Target, a CopG family ribbon-helix-helix protein from Mesorhizobium: MTRQSIAEELESAADRIADISRADLQIILRRAALMLRNVAGVPLEPATEDALNSIAAEMKIGRADLIQIVLREWLETNAYLQVREIDEESETNGSA

Starting binder, an antibody Fv: VH: EVQLVESGGGLVQPGKSLKLSCEASGFSFSNSPMHWVRQAPGRGLESVAYINSDGSSKKYADAVKGRFTVSRDNAKNLLFLQMNILKSEDTAMYYCARDDFGFDYWGQGTMVTVSS VL: DIQMTQSPSSLPASLGDRVTINCQASQDIDNFLNWYQQKPGKAPKLLIYYADHLADGVPSRFSGSGSGRDSSFTISSLESEDIGSYYCQQDEEEPVTFGPGTKLEIK

Here is the predicted structure of the unmutated complex.
Amino acid sequence: MTRQSIAEELESAADRIADISRADLQIILRRAALMLRNVAGVPLEPATEDALNSIAAEMKIGRADLIQIVLREWLETNAYLQVREIDEESETNGSA
Amino acid sequence: EVQLVESGGGLVQPGKSLKLSCEASGFSFSNSPMHWVRQAPGRGLESVAYINSDGSSKKYADAVKGRFTVSRDNAKNLLFLQMNILKSEDTAMYYCARDDFGFDYWGQGTMVTVSS
Amino acid sequence: DIQMTQSPSSLPASLGDRVTINCQASQDIDNFLNWYQQKPGKAPKLLIYYADHLADGVPSRFSGSGSGRDSSFTISSLESEDIGSYYCQQDEEEPVTFGPGTKLEIK
Repeated sequence: MTRQSIAEELESAADRIADISRADLQIILRRAALMLRNVAGVPLEPATEDALNSIAAEMKIGRADLIQIVLREWLETNAYLQVREIDEESETNGSA
Repeated sequence: EVQLVESGGGLVQPGKSLKLSCEASGFSFSNSPMHWVRQAPGRGLESVAYINSDGSSKKYADAVKGRFTVSRDNAKNLLFLQMNILKSEDTAMYYCARDDFGFDYWGQGTMVTVSS
Repeated sequence: DIQMTQSPSSLPASLGDRVTINCQASQDIDNFLNWYQQKPGKAPKLLIYYADHLADGVPSRFSGSGSGRDSSFTISSLESEDIGSYYCQQDEEEPVTFGPGTKLEIK
């Protein structure tokens, strides 16, 4: 299933919530969970993954949020991005 | 057990129409997106059409846009492919397939031959 | 639509060989790539989804990898029952598209 197809299935299930069986809803939710775990950006070496996961847990933030912070800081430090105003913390959207 | 059974294939002349059916059983058809996939003799697989679980979203390969229409009847567990203005290039085995992290179940196919 | 290519188109191999088939997409498909096996006169069978997840009941000698535009499929030790055609398929956007196939034959 594509991202669009899973989004359509979730929207349809929500619109039919009163009529959908518990077993069918469980299938739809498990599909969505699998797709979310499968949303990959850049494949990383295992050691890099372990470090990211450890730091994210210590900071009590998501892995995707940590990656965004690290990439933005590097790009700004190296003058590939201009330093932005202080309300950038809402940029947690990791696209697949 | 999951079963998909296609029917409605046959020999038709160019410019004519044909309607394929796929009967589903053994799973929740109304919660499953479905595809039609075809294979010309001795050739590879080609996706033809997609329909989401409630029929509100449909997609087509460029080669069949404007000529083919996918539809479903969830009360009867039926998937359909209406093929209009058939061309010799449409000659193929037509499969219906369930979409669940790839196409995990396929029918046996129904053969469509478009010949003058 | 996303164009898919495969190499090689025909692959003669001996029993016990390690076999690798490559697949390329015309644009980034992340890891949304599936692999199918088709034996003559049969419907295709799903082997791998999401680039590297084995479908239920698929032997562990089959594996996949890749992301972005490039993916590969490997049989670690070829068995006689593995003869057939192999197709990759992008699962990034509808309509989904297949590679042209690779015919795996006994040398």

The starting site spans the target's N-terminal residues Met1 to Arg3, a helical stretch carrying Ser5, Glu8, Glu9 and Ser12, and a helical face running from Asp24 through Arg31, Leu34 and Met35 to Asn38. Binder residues are marked heavy or light and numbered sequentially along each chain. All structures and outcomes here are computed predictions, untested by experiment. Each round mutates the parent, the best design so far.

Round 1. Is binding preserved with heavy Phe101 to Met (CDR-H3) and light Asp30 to Gly (CDR-L1)?

Prediction: Preserved and improved; this becomes the parent. Flexible, nonpolar Met101 rests against target Arg31 and Leu34 as the ring did. Gly30 gives up a salt bridge to target Arg3, while light Glu94 gains a hydrogen bond to target Ser5. Neither mutation can be credited alone.

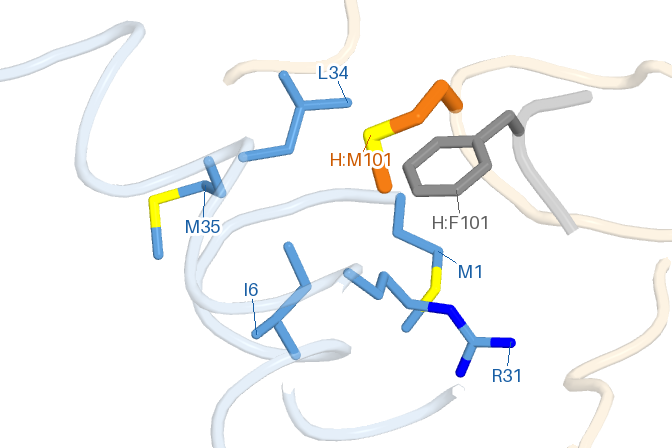
Heavy Phe101 to Met near target Arg31 and Leu34, with the old side chain gray, the new one orange and target residues blue. In every panel, a dashed line is a polar contact in that particular model; some don't hold up in repeat predictions, and the text doesn't count them.

Round 2. Is it correct that heavy Asn31 to Ser (CDR-H1) with light Val96 to Phe (CDR-L3) outperforms the parent?

Prediction: No, it underperforms badly, and its placement is uncertain. Asn31 hydrogen-bonds to target Asp24 and lies against it, while Val96 only grazes target Thr2. Serine may be too small, or phenylalanine too bulky.

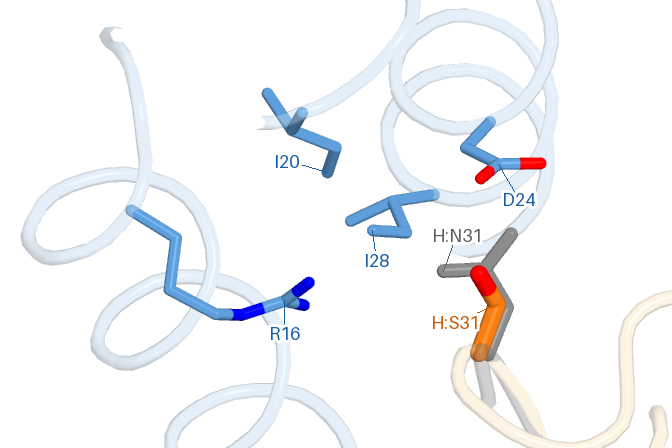
Heavy Asn31 to Ser, laid onto the parent's pose, near target Asp24 and Ile28.

Round 3. Do heavy Ser30 to Glu (CDR-H1), Ser57 to Asp (CDR-H2) and Asp100 to Gly (CDR-H3), with light Tyr50 to Val (CDR-L2), disrupt association?

Prediction: Yes, association is disrupted, with no dependable pose. Ser30 has no lasting contact, but Ser57 hydrogen-bonds to target Glu8, which could repel an aspartate. Also removed are Asp100's salt bridge to target Arg31 and the tyrosine ring covering target Leu34, Met35 and Asn38.

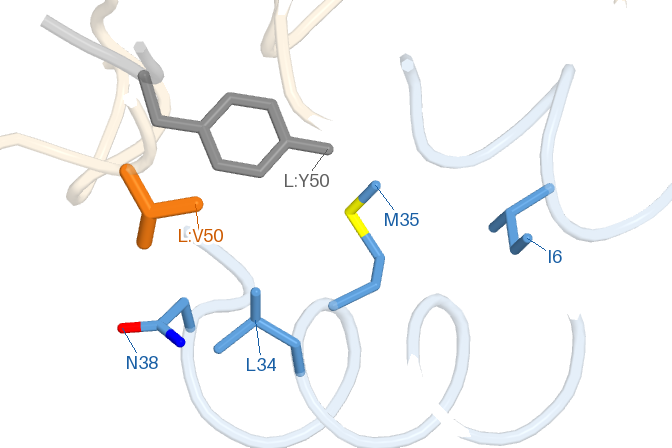
Light Tyr50 to Val near target Leu34, Met35 and Asn38.

Round 4. Is affinity gained or lost with heavy Asn31 to Thr, light Phe32 to Glu (CDR-L1) and light Glu94 to His (CDR-L3)?

Prediction: Neither, so the parent stays. Thr31 trades the hydrogen bond to target Asp24 for contact with target Ile28. Glu32 largely abandons the ring's packing against target Arg3, Met35 and Val39. His94 keeps the hydrogen bonds to target Thr2 and Ser5 while removing a negative charge near target Glu8. Gains and losses may cancel.

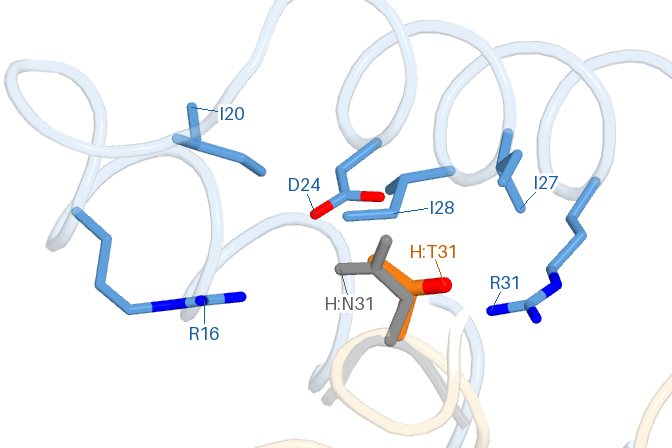
Heavy Asn31 to Thr near target Asp24, Ile28 and Arg31.

Round 5. Would you keep or drop light Glu92 to Thr (CDR-L3)?

Prediction: Drop it; binding suffers and the pose becomes unreliable. Glu92 forms a salt bridge with target Arg3, which short, neutral threonine cannot replace. With light Asp30 already gone, this remaining charge partner probably matters.

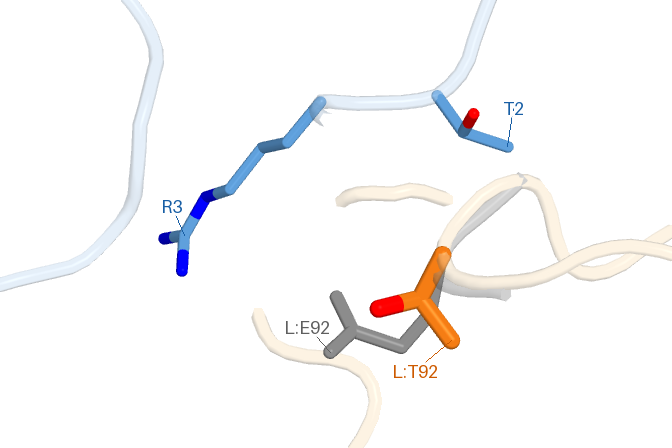
Light Glu92 to Thr near target Thr2 and Arg3.

Round 6. If built, would heavy Asn52 to Leu (CDR-H2) with light Tyr50 to Asn beat the parent?

Prediction: Probably not; it falls short and is not placed with confidence. Asn52 brushes target Glu8 and Glu9, an acidic setting that may suit leucine poorly. Light Asn50 lacks the ring that covers target Leu34 and Met35. Either mutation could be responsible.

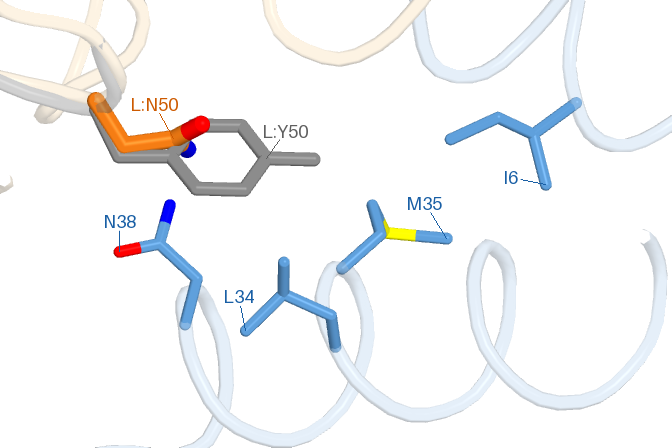
Light Tyr50 to Asn, laid onto the parent's pose, near target Leu34, Met35 and Asn38.

Round 7. Is binding preserved with heavy Pro33 to Gln (CDR-H1), Ser53 to Asn (CDR-H2) and Asp99 to Phe (CDR-H3), plus light Glu94 to Thr?

Prediction: No, it is greatly reduced, and no clear pose emerges. In the parent, Pro33 sits against target Met1 and Glu9, Ser53 hydrogen-bonds to Glu9, Asp99 to Met1's backbone, and Glu94 to target Thr2 and Ser5. Phenylalanine cannot supply Asp99's bond, though all four mutations may contribute.

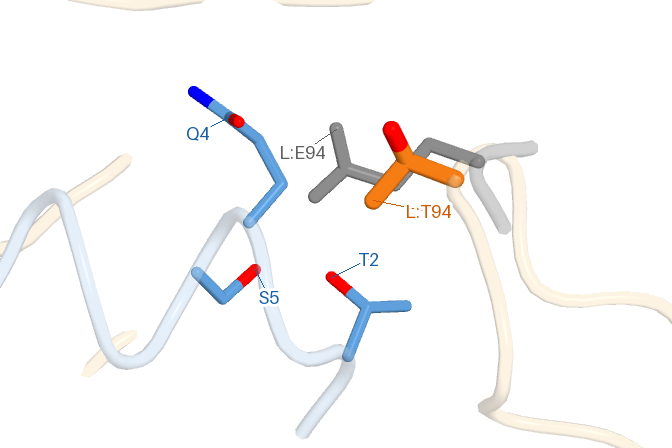
Light Glu94 to Thr, laid onto the parent's pose, near target Thr2 and Ser5.

Round 8. Is it correct that heavy Pro33 to His alone outperforms the parent?

Prediction: No, it underperforms, with a doubtful pose. Compact proline fits against target Met1 and Glu9 and restrains its own loop. Histidine, like glutamine before it, is larger and more polar, and may spoil that fit.

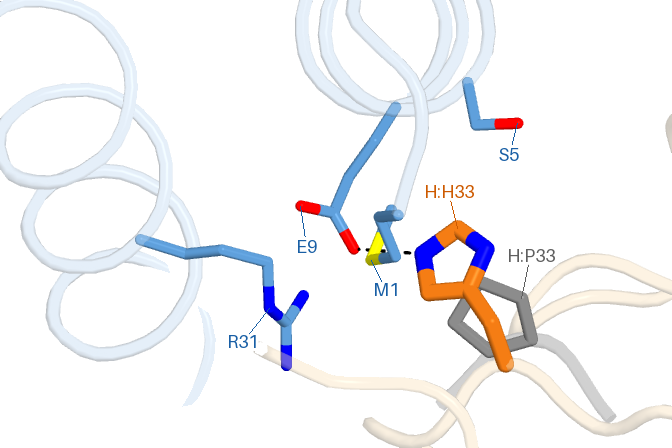
Heavy Pro33 to His near target Met1 and Glu9.

Round 9. Do heavy Asn31 to Thr, light Tyr50 to Ser and light Glu94 to Asp disrupt association?

Prediction: No, association is promoted, and all three carry forward. Thr31 again reaches target Ile28, a good match for its methyl group. Ser50 merely skims target Asn38, so the tyrosine is evidently dispensable here. Shorter Asp94 still touches target Thr2 but loses its hydrogen bonds and no longer lies close to target Glu8. Elsewhere, heavy Asp54 gains a salt bridge to target Arg16, heavy Met101 reaches target Met35, and both Met101 and heavy Asp100 lose their hold on target Arg31. No mutation is isolated as the cause.

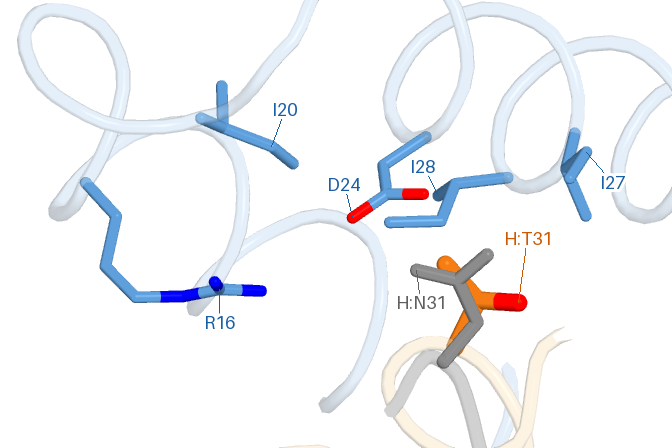
Heavy Asn31 to Thr near target Asp24, Ile27 and Ile28.

Round 10. Does light Phe32 to Tyr gain or lose affinity?

Prediction: Neither, and phenylalanine stays. Tyrosine keeps the packing against target Arg3 and Val39 but loses target Met35. Its hydroxyl finds no steady partner on the target.

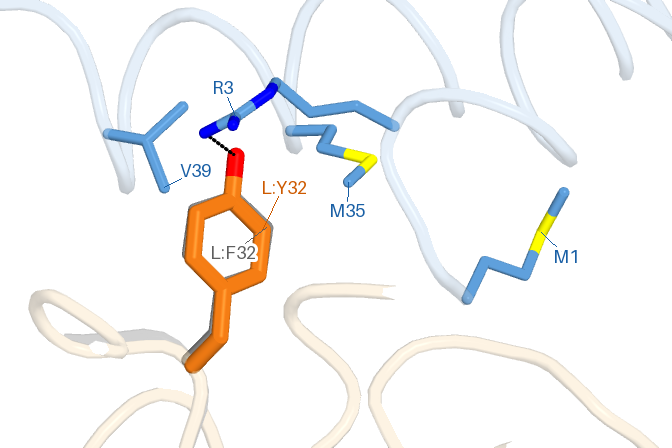
Light Phe32 to Tyr near target Arg3, Met35 and Val39.

Round 11. Would you keep or drop heavy Ser57 to Gly, Asp100 to Glu and Met101 to Leu?

Prediction: Drop them; binding suffers. Longer Glu100 keeps the backbone bond to target Met1 and restores the salt bridge to target Arg31, and Leu101 adds target Leu34 to its contact with Met35. Gly57, however, loses the hydrogen bond to target Glu8. That loss, or glycine's flexibility, may outweigh the additions.

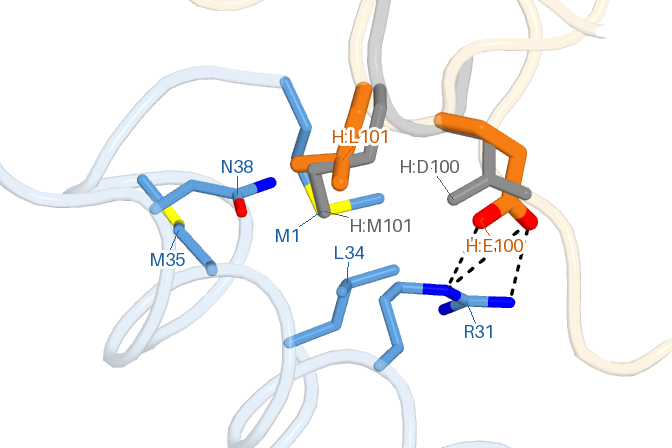
Heavy Met101 to Leu and Asp100 to Glu near target Met1, Arg31, Leu34 and Met35.

Round 12. If built, would heavy Tyr50 to Lys, Ser53 to Arg and Lys59 to Arg (all CDR-H2), with light Asp91 to Leu (CDR-L3), beat the parent?

Prediction: Probably not; it falls far short, without a trustworthy pose. Heavy Tyr50 and Ser53 hydrogen-bond to target Glu8 and Glu9 respectively, and Lys59 forms a salt bridge with Glu8. Positive charges complement these acids, but long side chains may not fit. Leu91 also forfeits a hydrogen bond to target Met1's backbone.

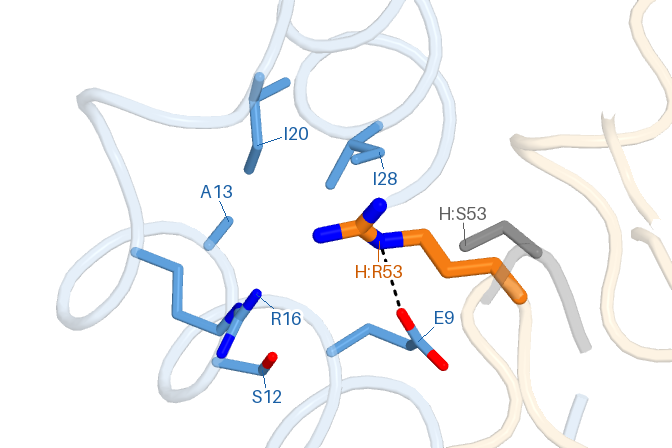
Heavy Ser53 to Arg near target Glu9, Ser12 and Arg16.

Round 13. Is binding preserved with heavy Ser28 to Leu and Ser30 to Asn (CDR-H1), heavy Asp54 to Asn (CDR-H2) and light Asp28 to Ala (CDR-L1)?

Prediction: No, it is sharply reduced, and the pose is unresolved. In this parent, Ser30 hydrogen-bonds to target Asp24, and Asp54 engages target Ser12 and Arg16. Ser28 only grazes target Asp24 and Ile27, and light Asp28 has no stable contact. The contacts do not single out a cause.

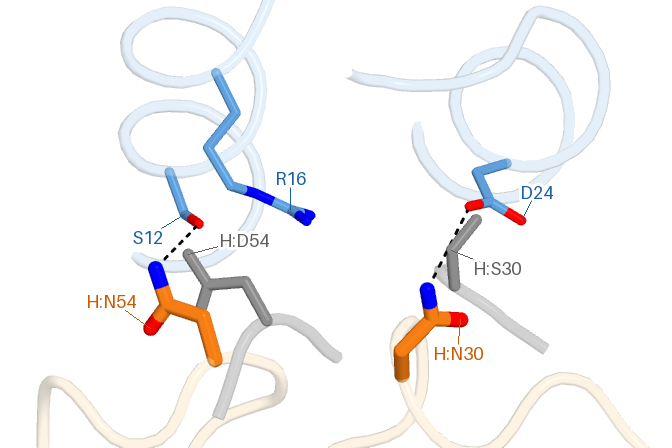
Heavy Asp54 to Asn and Ser30 to Asn near target Ser12, Arg16 and Asp24.

Round 14. Is it correct that light Asn31 to Met (CDR-L1) outperforms the parent?

Prediction: No, it underperforms. Asparagine hydrogen-bonds to the backbone of target Asn38, whereas methionine hardly meets that residue. The binder shifts, and light His53 loses its own bond to Asn38. Heavy Asp100 regains its salt bridge to target Arg31, apparently without compensating.

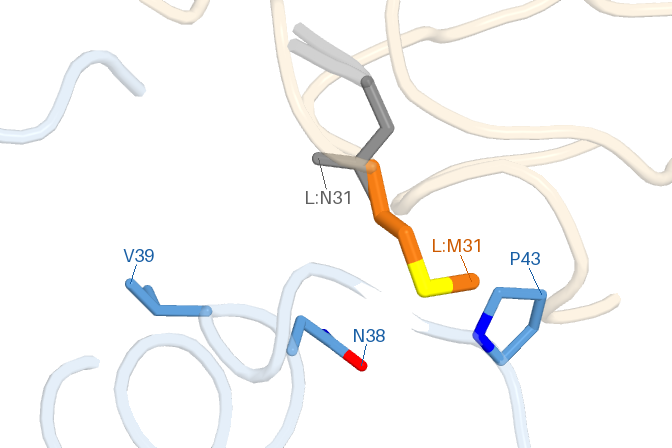
Light Asn31 to Met near target Asn38 and Val39.

Round 15. Does heavy Asp54 to Gln disrupt association?

Prediction: No, association is promoted, giving a new parent. Glutamine still lies against target Arg16 but loses the salt bridge and the hydrogen bond to target Ser12, while heavy Tyr50 recovers a hydrogen bond to target Ser5. The contacts hardly explain the gain; perhaps a neutral residue suits a loop facing target Glu8 and Glu9. Losing this charge is thus unlikely to explain round 13 by itself.

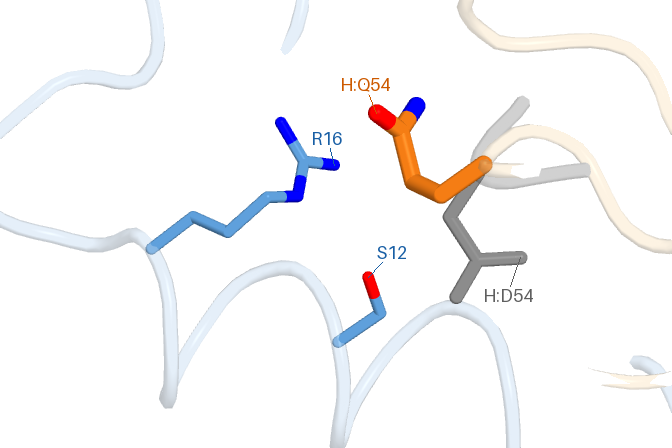
Heavy Asp54 to Gln near target Ser12 and Arg16.

Round 16. Is affinity gained or lost with heavy Ser30 to Arg and Asn52 to Asp, plus light His53 to Lys and Ala55 to Glu (both CDR-L2)?

Prediction: It is gained, and all four carry forward. Arg30 replaces a hydrogen bond to target Asp24 with a salt bridge and packing, a plausible but unisolated source of the gain. Asp52 puts negative charge beside target Glu8 and Glu9, Lys53 loses histidine's hydrogen bond to target Asn38, and position 55 stays clear of the target.

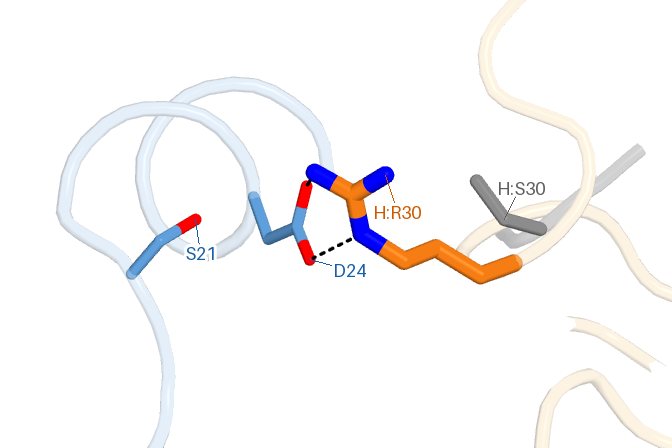
Heavy Ser30 to Arg near target Ser21 and Asp24.

Round 17. Would you keep or drop heavy Ser28 to Val and Ser53 to Tyr, with light Asp91 to Glu?

Prediction: Drop them; binding suffers greatly. Tyr53 presses against target Glu9 and Ile28 but loses serine's hydrogen bonding to Glu9, and heavy Thr31 and Pro33 lose contact with Ile28 and Glu9 respectively. Val28 loses a marginal contact, while Glu91 still bonds to target Met1. The bulky ring is the likeliest cause.

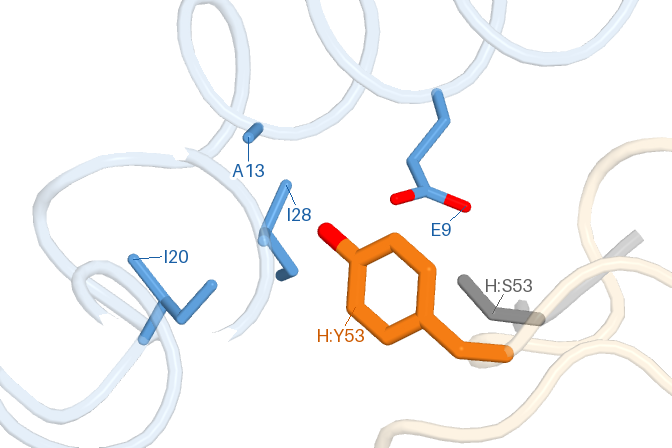
Heavy Ser53 to Tyr near target Glu9 and Ile28.

The best design comes from round 16, with a confidently modelled interface and predicted binding far better than the start: VH: EVQLVESGGGLVQPGKSLKLSCEASGFSFRTSPMHWVRQAPGRGLESVAYIDSQGSSKKYADAVKGRFTVSRDNAKNLLFLQMNILKSEDTAMYYCARDDMGFDYWGQGTMVTVSS VL: DIQMTQSPSSLPASLGDRVTINCQASQDIGNFLNWYQQKPGKAPKLLIYSADKLEDGVPSRFSGSGSGRDSSFTISSLESEDIGSYYCQQDEEDPVTFGPGTKLEIK

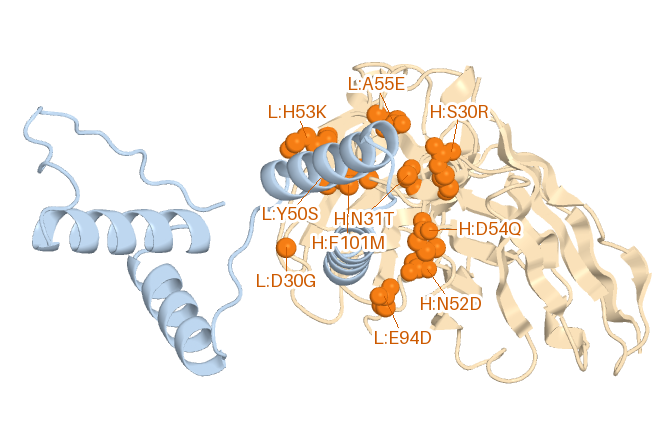
The final complex, with the target pale blue, the binder pale orange and side chains that differ from the start as orange spheres.

The predictions favor a binder that surrounds the target's N-terminus: heavy Asp99, light Asp91 and the backbone of heavy Asp100 hydrogen-bond to target Met1, compact heavy Pro33 packs against it, and acidic light Glu92 pairs with target Arg3. Target Glu8 and Glu9 are served by hydroxyls at heavy 50, 53 and 57 and by heavy Lys59, while neutral glutamine is preferred to aspartate at heavy 54. The favored combinations also place arginine at heavy 30 against target Asp24, threonine at heavy 31 against target Ile28, and methionine at heavy 101 against target Leu34 and Met35. Light 32 accepts either phenylalanine or tyrosine, and light Asn31 supplies a hydrogen bond to target Asn38's backbone.

The clearest things to avoid, each tested alone, are histidine at heavy 33, threonine at light 92 and methionine at light 31. Enlarging heavy Ser53 or replacing heavy Ser57 also fares poorly, though always alongside other mutations. Extra salt bridges to target Arg16 or Arg31 do not guarantee better predicted binding.